The target is outer arm dynein light chain 1 from Trifolieae, possibly a single domain of it.

Target sequence: MSNIIGDLREKAKVRVTGTVTGGTDGSSRVQWYKSYLSTLDENNLAALSTSTAVAKAFRIPPGAIGCYIVAKFTPMSPDGRSGEPTFVISDRTIECREG

Starting nanobody, numbered sequentially along the chain: EVQLVESGGGLVQAGDSLRLSCTASGRTSGIALMAWFRQAPGKEREFVSVIELGGGSTDYADSVRGRFSISADSAKNTVYLQMNSLKPEDTAVYYCAVLNYIIQGRYYSEGEYKHWGQGTQVTVSS

Predicted complex (target, then binder):
């Protein structure tokens, strides 16, 4: 199952893995967002990153505390054709690293 | 709007097999997960199985693992649930549901799904 791997805390690094691996050879892209909602509403996503390679780890910024994080995975063929994006939403909100 | 239609339910004896189908129609673009839930009389609706359409990854409730198998035919927008070694406790209405995104750790919860089929009755006599 497609998944967000890593600790869901500020300053921790996360990445997308699982069944999205069909495009993980470096041509597929991921962009990270925060959401105040536990469900997907594309109109309420705020970008936390630019579009990057899937293998690049994402460091969760402090601005994501209290939010769910959302990975938008876009499969790409080597010739530049993009497939239908898949969104993965974290199972809980981002916590502070230390109180 | 997406419509989901389940079929294949019926009355069978313990130990028998049944194959359920769920066909999605209408706005099917972007479906990421297709899941089966079931509801026995007097009980809450419970998770049975899920398949991720993009890669074919599957998961099952512990009560059905090893007996039930989920599969998909993406060309037909159809998901199947093969139910083997049926027991009386499998008696329920079986529902198909979809999500257009993947919810890490929460796809077991019925409350996360917005689009449901009408259900198909499965009755297993002893």

All structures and binding effects are predictions drawn from modelled interfaces, and none has been measured.

## Mutant 1: S29I+R106L

In the starting nanobody, the first reference, Ser29 of CDR1 grazes target Glu84, while Arg106 of CDR3 lies against target Asp91 and hydrogen-bonds to the backbone of Ser38 and Ser90. The predicted affinity of S29I+R106L comes out far behind the reference. No reliable pose emerges. Leucine cannot supply arginine's side-chain hydrogen bonds, a plausible cause, although neither swap is tested alone.

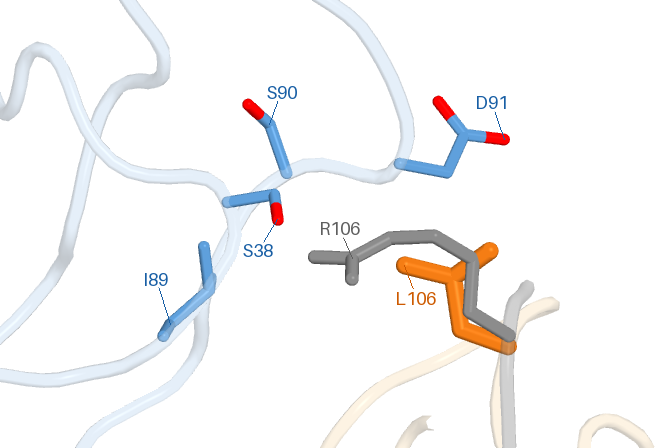
R106L overlaid on the earlier pose near target Ser38, Ser90 and Asp91, with the old side chain gray, the new one orange and target residues blue. Only one of the repeated predictions is pictured each time, with dashes for its possible hydrogen bonds; the description keeps to bonds found in a majority of the models.

## Mutant 2: S57R

Ser57, in CDR2, rests on target Met1 and hydrogen-bonds to its backbone. Given S57R, the model expects diminished binding. Arginine touches target Met1 and Gly18 but lacks that bond, and those from binder Glu52 to target Thr19 and binder Gln104 to target Asn3 also disappear. A small hydroxyl probably fits this spot better.

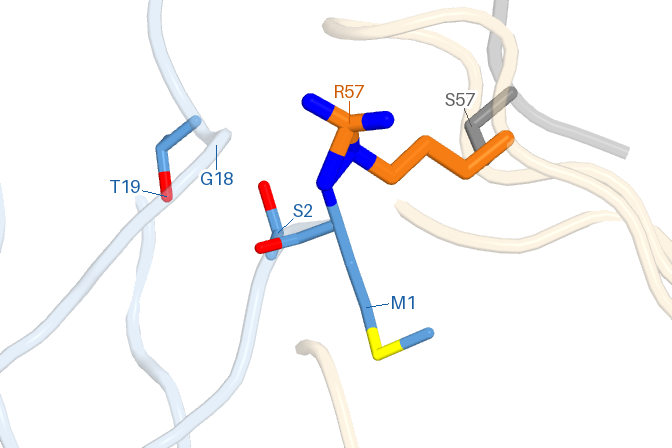
S57R beside target Met1 and Gly18.

## Mutant 3: I103V

Ile103, in CDR3, only brushes target Ile89. The I103V swap improves predicted affinity and enters the reference. Valine lightly touches target Ile89, Ser90 and Asp91, while its neighbours Ile102 and Gln104 give up some contacts, so the contacts do not explain the gain.

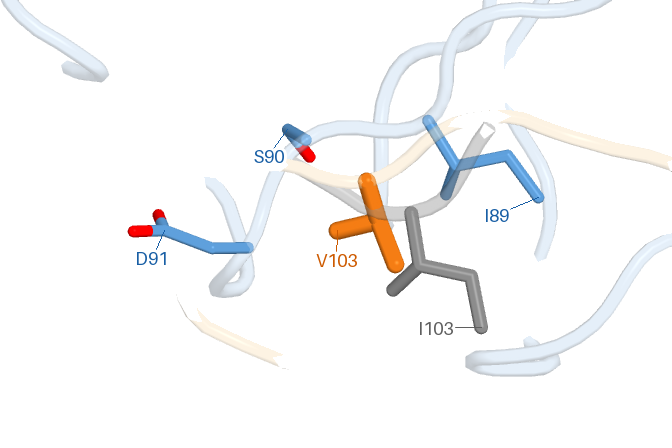
I103V beside target Ile89, Ser90 and Asp91.

## Mutant 4: S29A+G54R

In the current reference, Ser29 hydrogen-bonds to target Glu84, and Gly54 of CDR2 has no lasting contact. Assessed against the target, S29A+G54R shows a computed gain in affinity, and both swaps are kept. Ala29 merely skims target Glu84. Arg54 lies against target Phe73 and Pro75, hydrogen-bonds to Thr86 and the Glu84 backbone, and bonds to Thr19 through its own backbone. Its long reach may explain the gain, though the swaps are not separated.

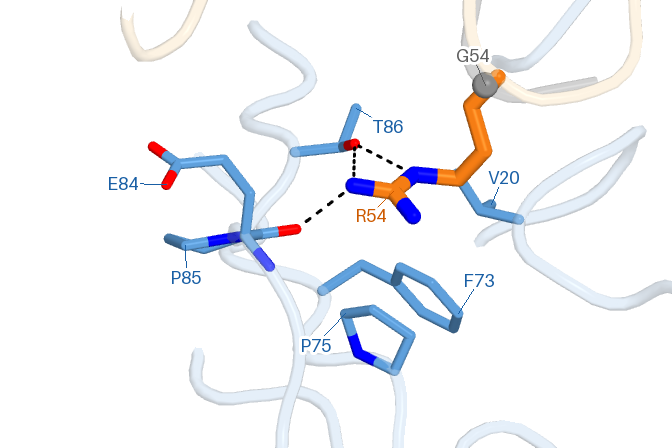
G54R among target Phe73, Pro75, Glu84 and Thr86.

## Mutant 5: Q104K

Gln104, in CDR3, contacts and hydrogen-bonds to target Asn3. The Q104K mutant is predicted to engage the target more strongly than the reference, which it replaces. Lysine gives up the hydrogen bond but lies against both Met1 and Asn3 of the target, suggesting that a longer side chain covers the N-terminus better.

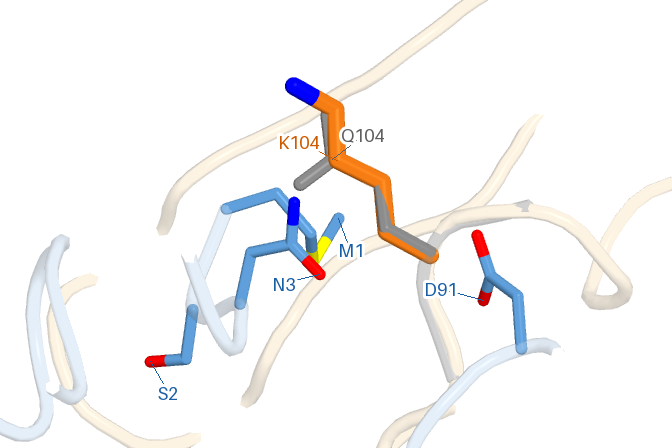
Q104K beside target Met1 and Asn3.

## Mutant 6: V50I+I102K

Val50, in CDR2, is at the fringe of target Met1. Ile102, in CDR3, contacts target Met1, Ser2, Thr86 and Val88, and pairs backbone to backbone with Phe87 and Ile89. For V50I+I102K, the prediction is binding greatly weakened relative to the reference. The model cannot place the mutant with confidence. A charge in this partly hydrophobic site is the likelier cause, but V50I may contribute.

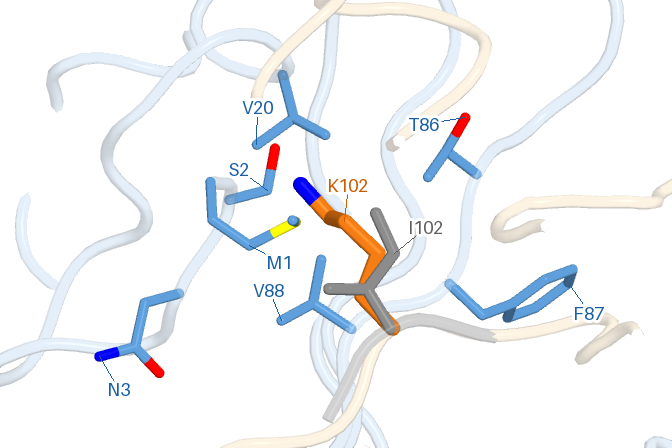
I102K overlaid on the earlier pose near target Met1, Ser2, Thr86 and Val88.

## Mutant 7: G55T+G105K

Gly55 of CDR2 grazes target Thr19, and the backbone of Gly105 in CDR3 hydrogen-bonds to target Asp91. The computed affinity of G55T+G105K comes out about even, and the reference stands. Thr55 settles on target Thr19, while Lys105 meets target Asp91 but approaches the like charge of Arg92. Binder Arg54 gains a bond to the target Thr19 backbone, and a few other contacts lapse. Gains and losses may cancel.

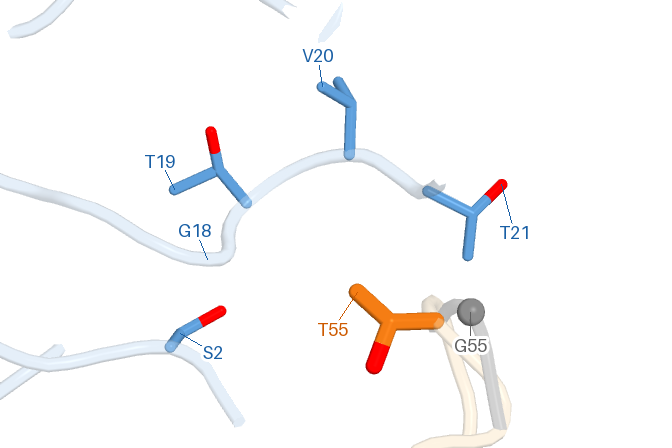
G55T beside target Gly18, Thr19 and Thr21.

## Mutant 8: Y101E

Tyr101, in CDR3, sits against target Thr39, Leu40, Phe87 and Ile89. Given Y101E, the model expects sharply diminished binding. It finds no dependable pose, probably because glutamate cannot cover this largely hydrophobic patch as a ring does, and brings a charge to it.

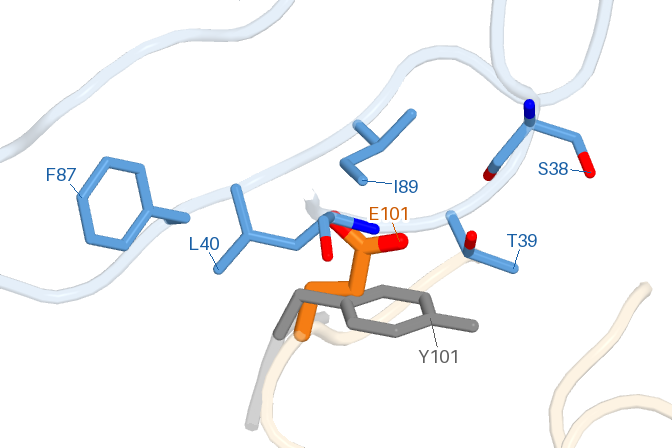
Y101E overlaid on the earlier pose near target Thr39, Leu40, Phe87 and Ile89.

## Mutant 9: G55N+K104R

Gly55 has only slight contact with target Thr19, and Lys104 lies on target Met1 and Asn3. Together, G55N+K104R improves predicted affinity and becomes the reference. Asn55 rests on target Thr19, hydrogen-bonds to the backbone of Gly18 and Thr19, and bonds to Thr21 through its own backbone. Arg104 keeps lysine's partners. Binder Arg54 trades target Phe73 and Pro75 for a bond to the Pro85 backbone, and binder Glu52 loses its bond to target Thr19. Asparagine's new bonds are a plausible source of the gain, but neither swap is isolated.

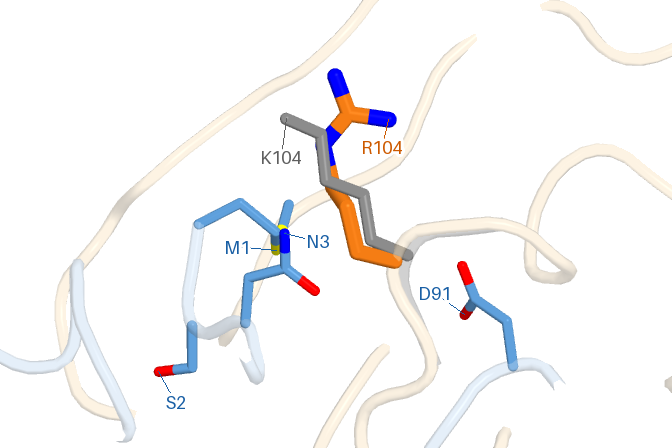
K104R beside target Met1 and Asn3.

## Mutant 10: Y101S

Tyr101 still covers target Thr39, Leu40, Phe87 and Ile89. Assessed against the target, Y101S shows a large computed loss in affinity. Its placement is uncertain. Serine is uncharged and retains a hydroxyl, so the missing ring seems to be what matters.

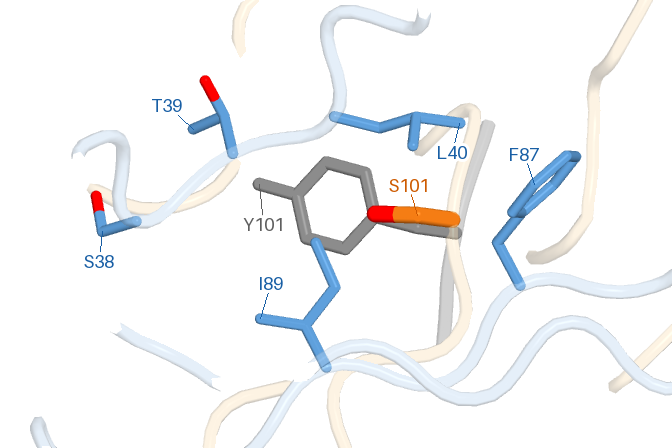
Y101S overlaid on the earlier pose near target Leu40, Phe87 and Ile89.

## Mutant 11: Y101T

Threonine now replaces the same tyrosine on the patch around target Leu40 and Phe87. The Y101T mutant is predicted to engage the target far less strongly than the reference. Again no convincing complex forms, and one extra methyl group is apparently no substitute for an aromatic surface.

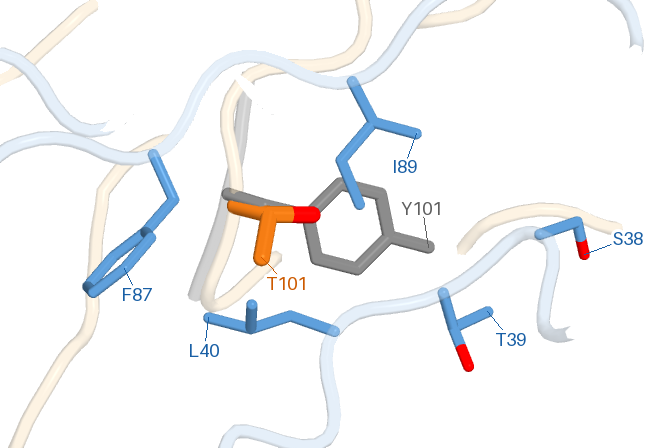
Y101T overlaid on the earlier pose near target Leu40, Phe87 and Ile89.

## Mutant 12: Y101E+Y107W

Besides Tyr101 on its hydrophobic patch, this mutant alters Tyr107 of CDR3, which leans on target Met1. For Y101E+Y107W, the prediction is binding severely weakened relative to the reference. No pose can be trusted. Y101E alone does as much, so little can be concluded about tryptophan except that it offers no rescue.

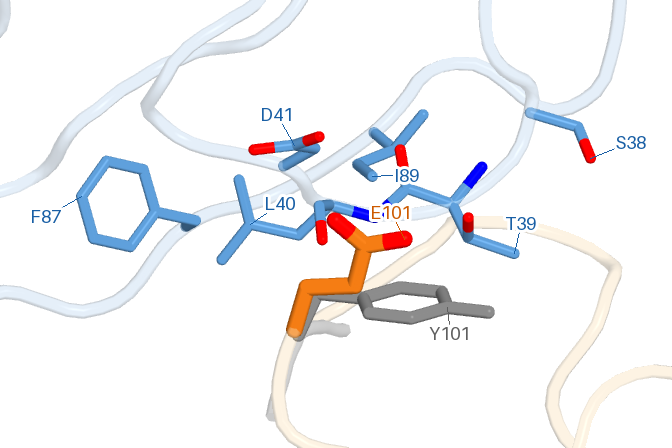
Y101E overlaid on the earlier pose near target Leu40, Asp41 and Phe87.

## Mutant 13: N100Y+G105I

In CDR3, Asn100 touches target Leu40 and the Gly105 backbone bonds to target Asp91. The predicted affinity of N100Y+G105I comes out far behind the reference. The model settles on no clear pose. Tyrosine may crowd the target, or branched isoleucine may strain the loop, although mutant 7 shows that position 105 can accept a side chain.

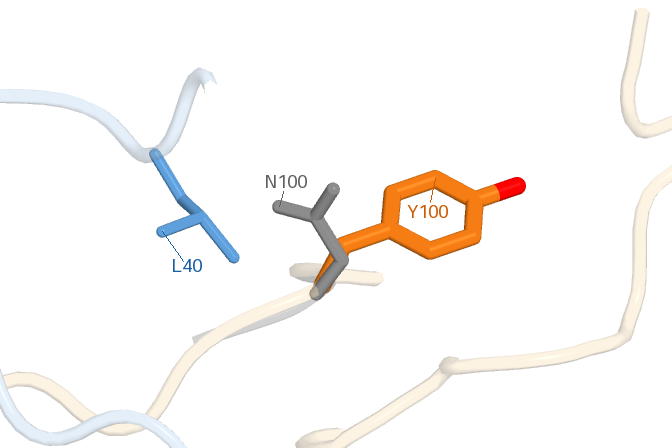
N100Y overlaid on the earlier pose near target Leu40.

## Mutant 14: Y107P

Tyr107 lies against target Met1. Given Y107P, the model expects greatly diminished binding. It yields no reliable arrangement. Proline removes the ring and restricts the backbone, so lost packing and a distorted CDR3 are both possible causes.

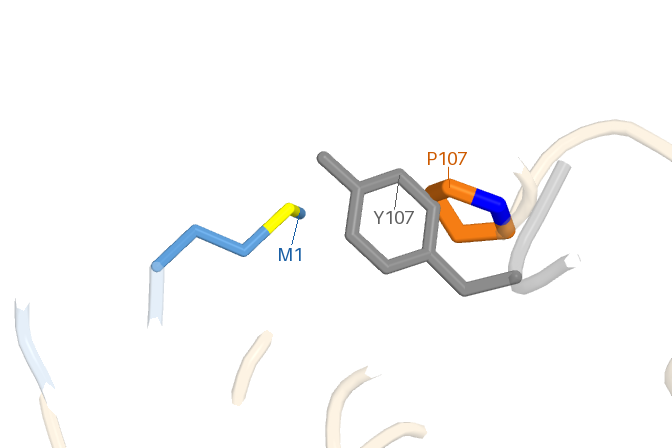
Y107P near target Met1.

## Mutant 15: S57N+N100G

Ser57 touches target Met1 and bonds to its backbone, while Asn100 contacts target Leu40. The S57N+N100G pair weakens predicted affinity substantially. The pose is unresolved. Asparagine may be too large for position 57, and glycine removes the side chain facing target Leu40, but their shares are unknown.

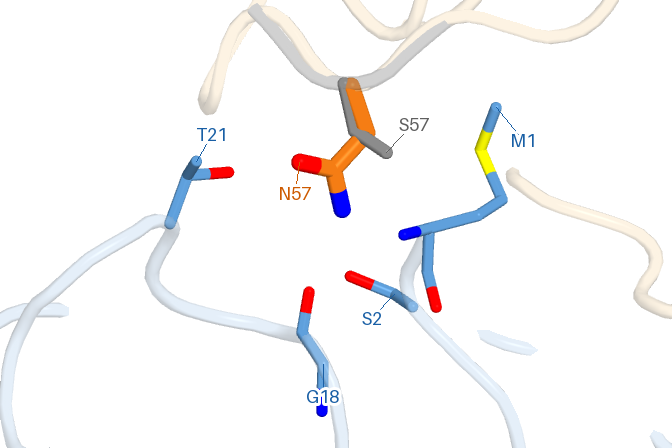
S57N overlaid on the earlier pose near target Met1 and Ser2.

## Mutant 16: E52L

Glu52, in CDR2, rests on target Met1 and hydrogen-bonds to both the side chain and backbone of Ser2. Assessed against the target, E52L shows a large computed loss in affinity. No credible pose remains, probably because leucine leaves those polar groups without a partner.

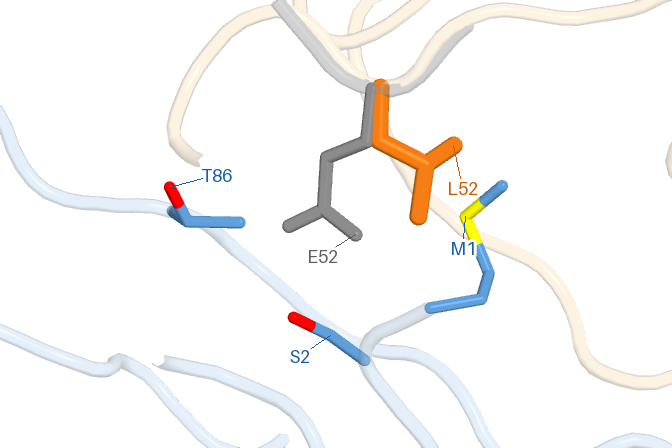
E52L overlaid on the earlier pose near target Met1 and Ser2.

## What the predictions favor

The best design is mutant 9, which carries S29A+G54R+G55N+I103V+Q104R. Its interface is modelled with confidence, and its predicted binding is far better than that of the starting nanobody.

Final sequence: EVQLVESGGGLVQAGDSLRLSCTASGRTAGIALMAWFRQAPGKEREFVSVIELRNGSTDYADSVRGRFSISADSAKNTVYLQMNSLKPEDTAVYYCAVLNYIVRGRYYSEGEYKHWGQGTQVTVSS

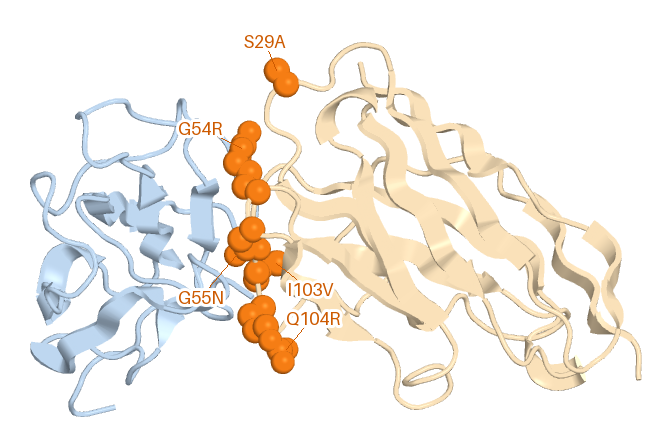
The final complex, with the target pale blue, the binder pale orange and side chains that differ from the start as orange spheres.

The predictions favor a CDR3 anchored on the target strand holding Phe87 and Ile89, with aromatic Tyr101 covering the hydrophobic patch and nonpolar Ile102 pairing along the backbone. Around the target's N-terminus, they favor hydrogen-bonding Glu52, small Ser57, the ring of Tyr107 and a long basic residue at binder position 104. Valine is preferred to isoleucine at 103. With less certainty, since the evidence comes from paired swaps, they support keeping Asn100 and Arg106, and placing Arg54 and Asn55 where they can bond to the target loops around Pro85 and Thr19.

The swaps to avoid are small or acidic residues at binder position 101, leucine at 52, arginine at 57, proline at 107 and, probably, a charge at 102.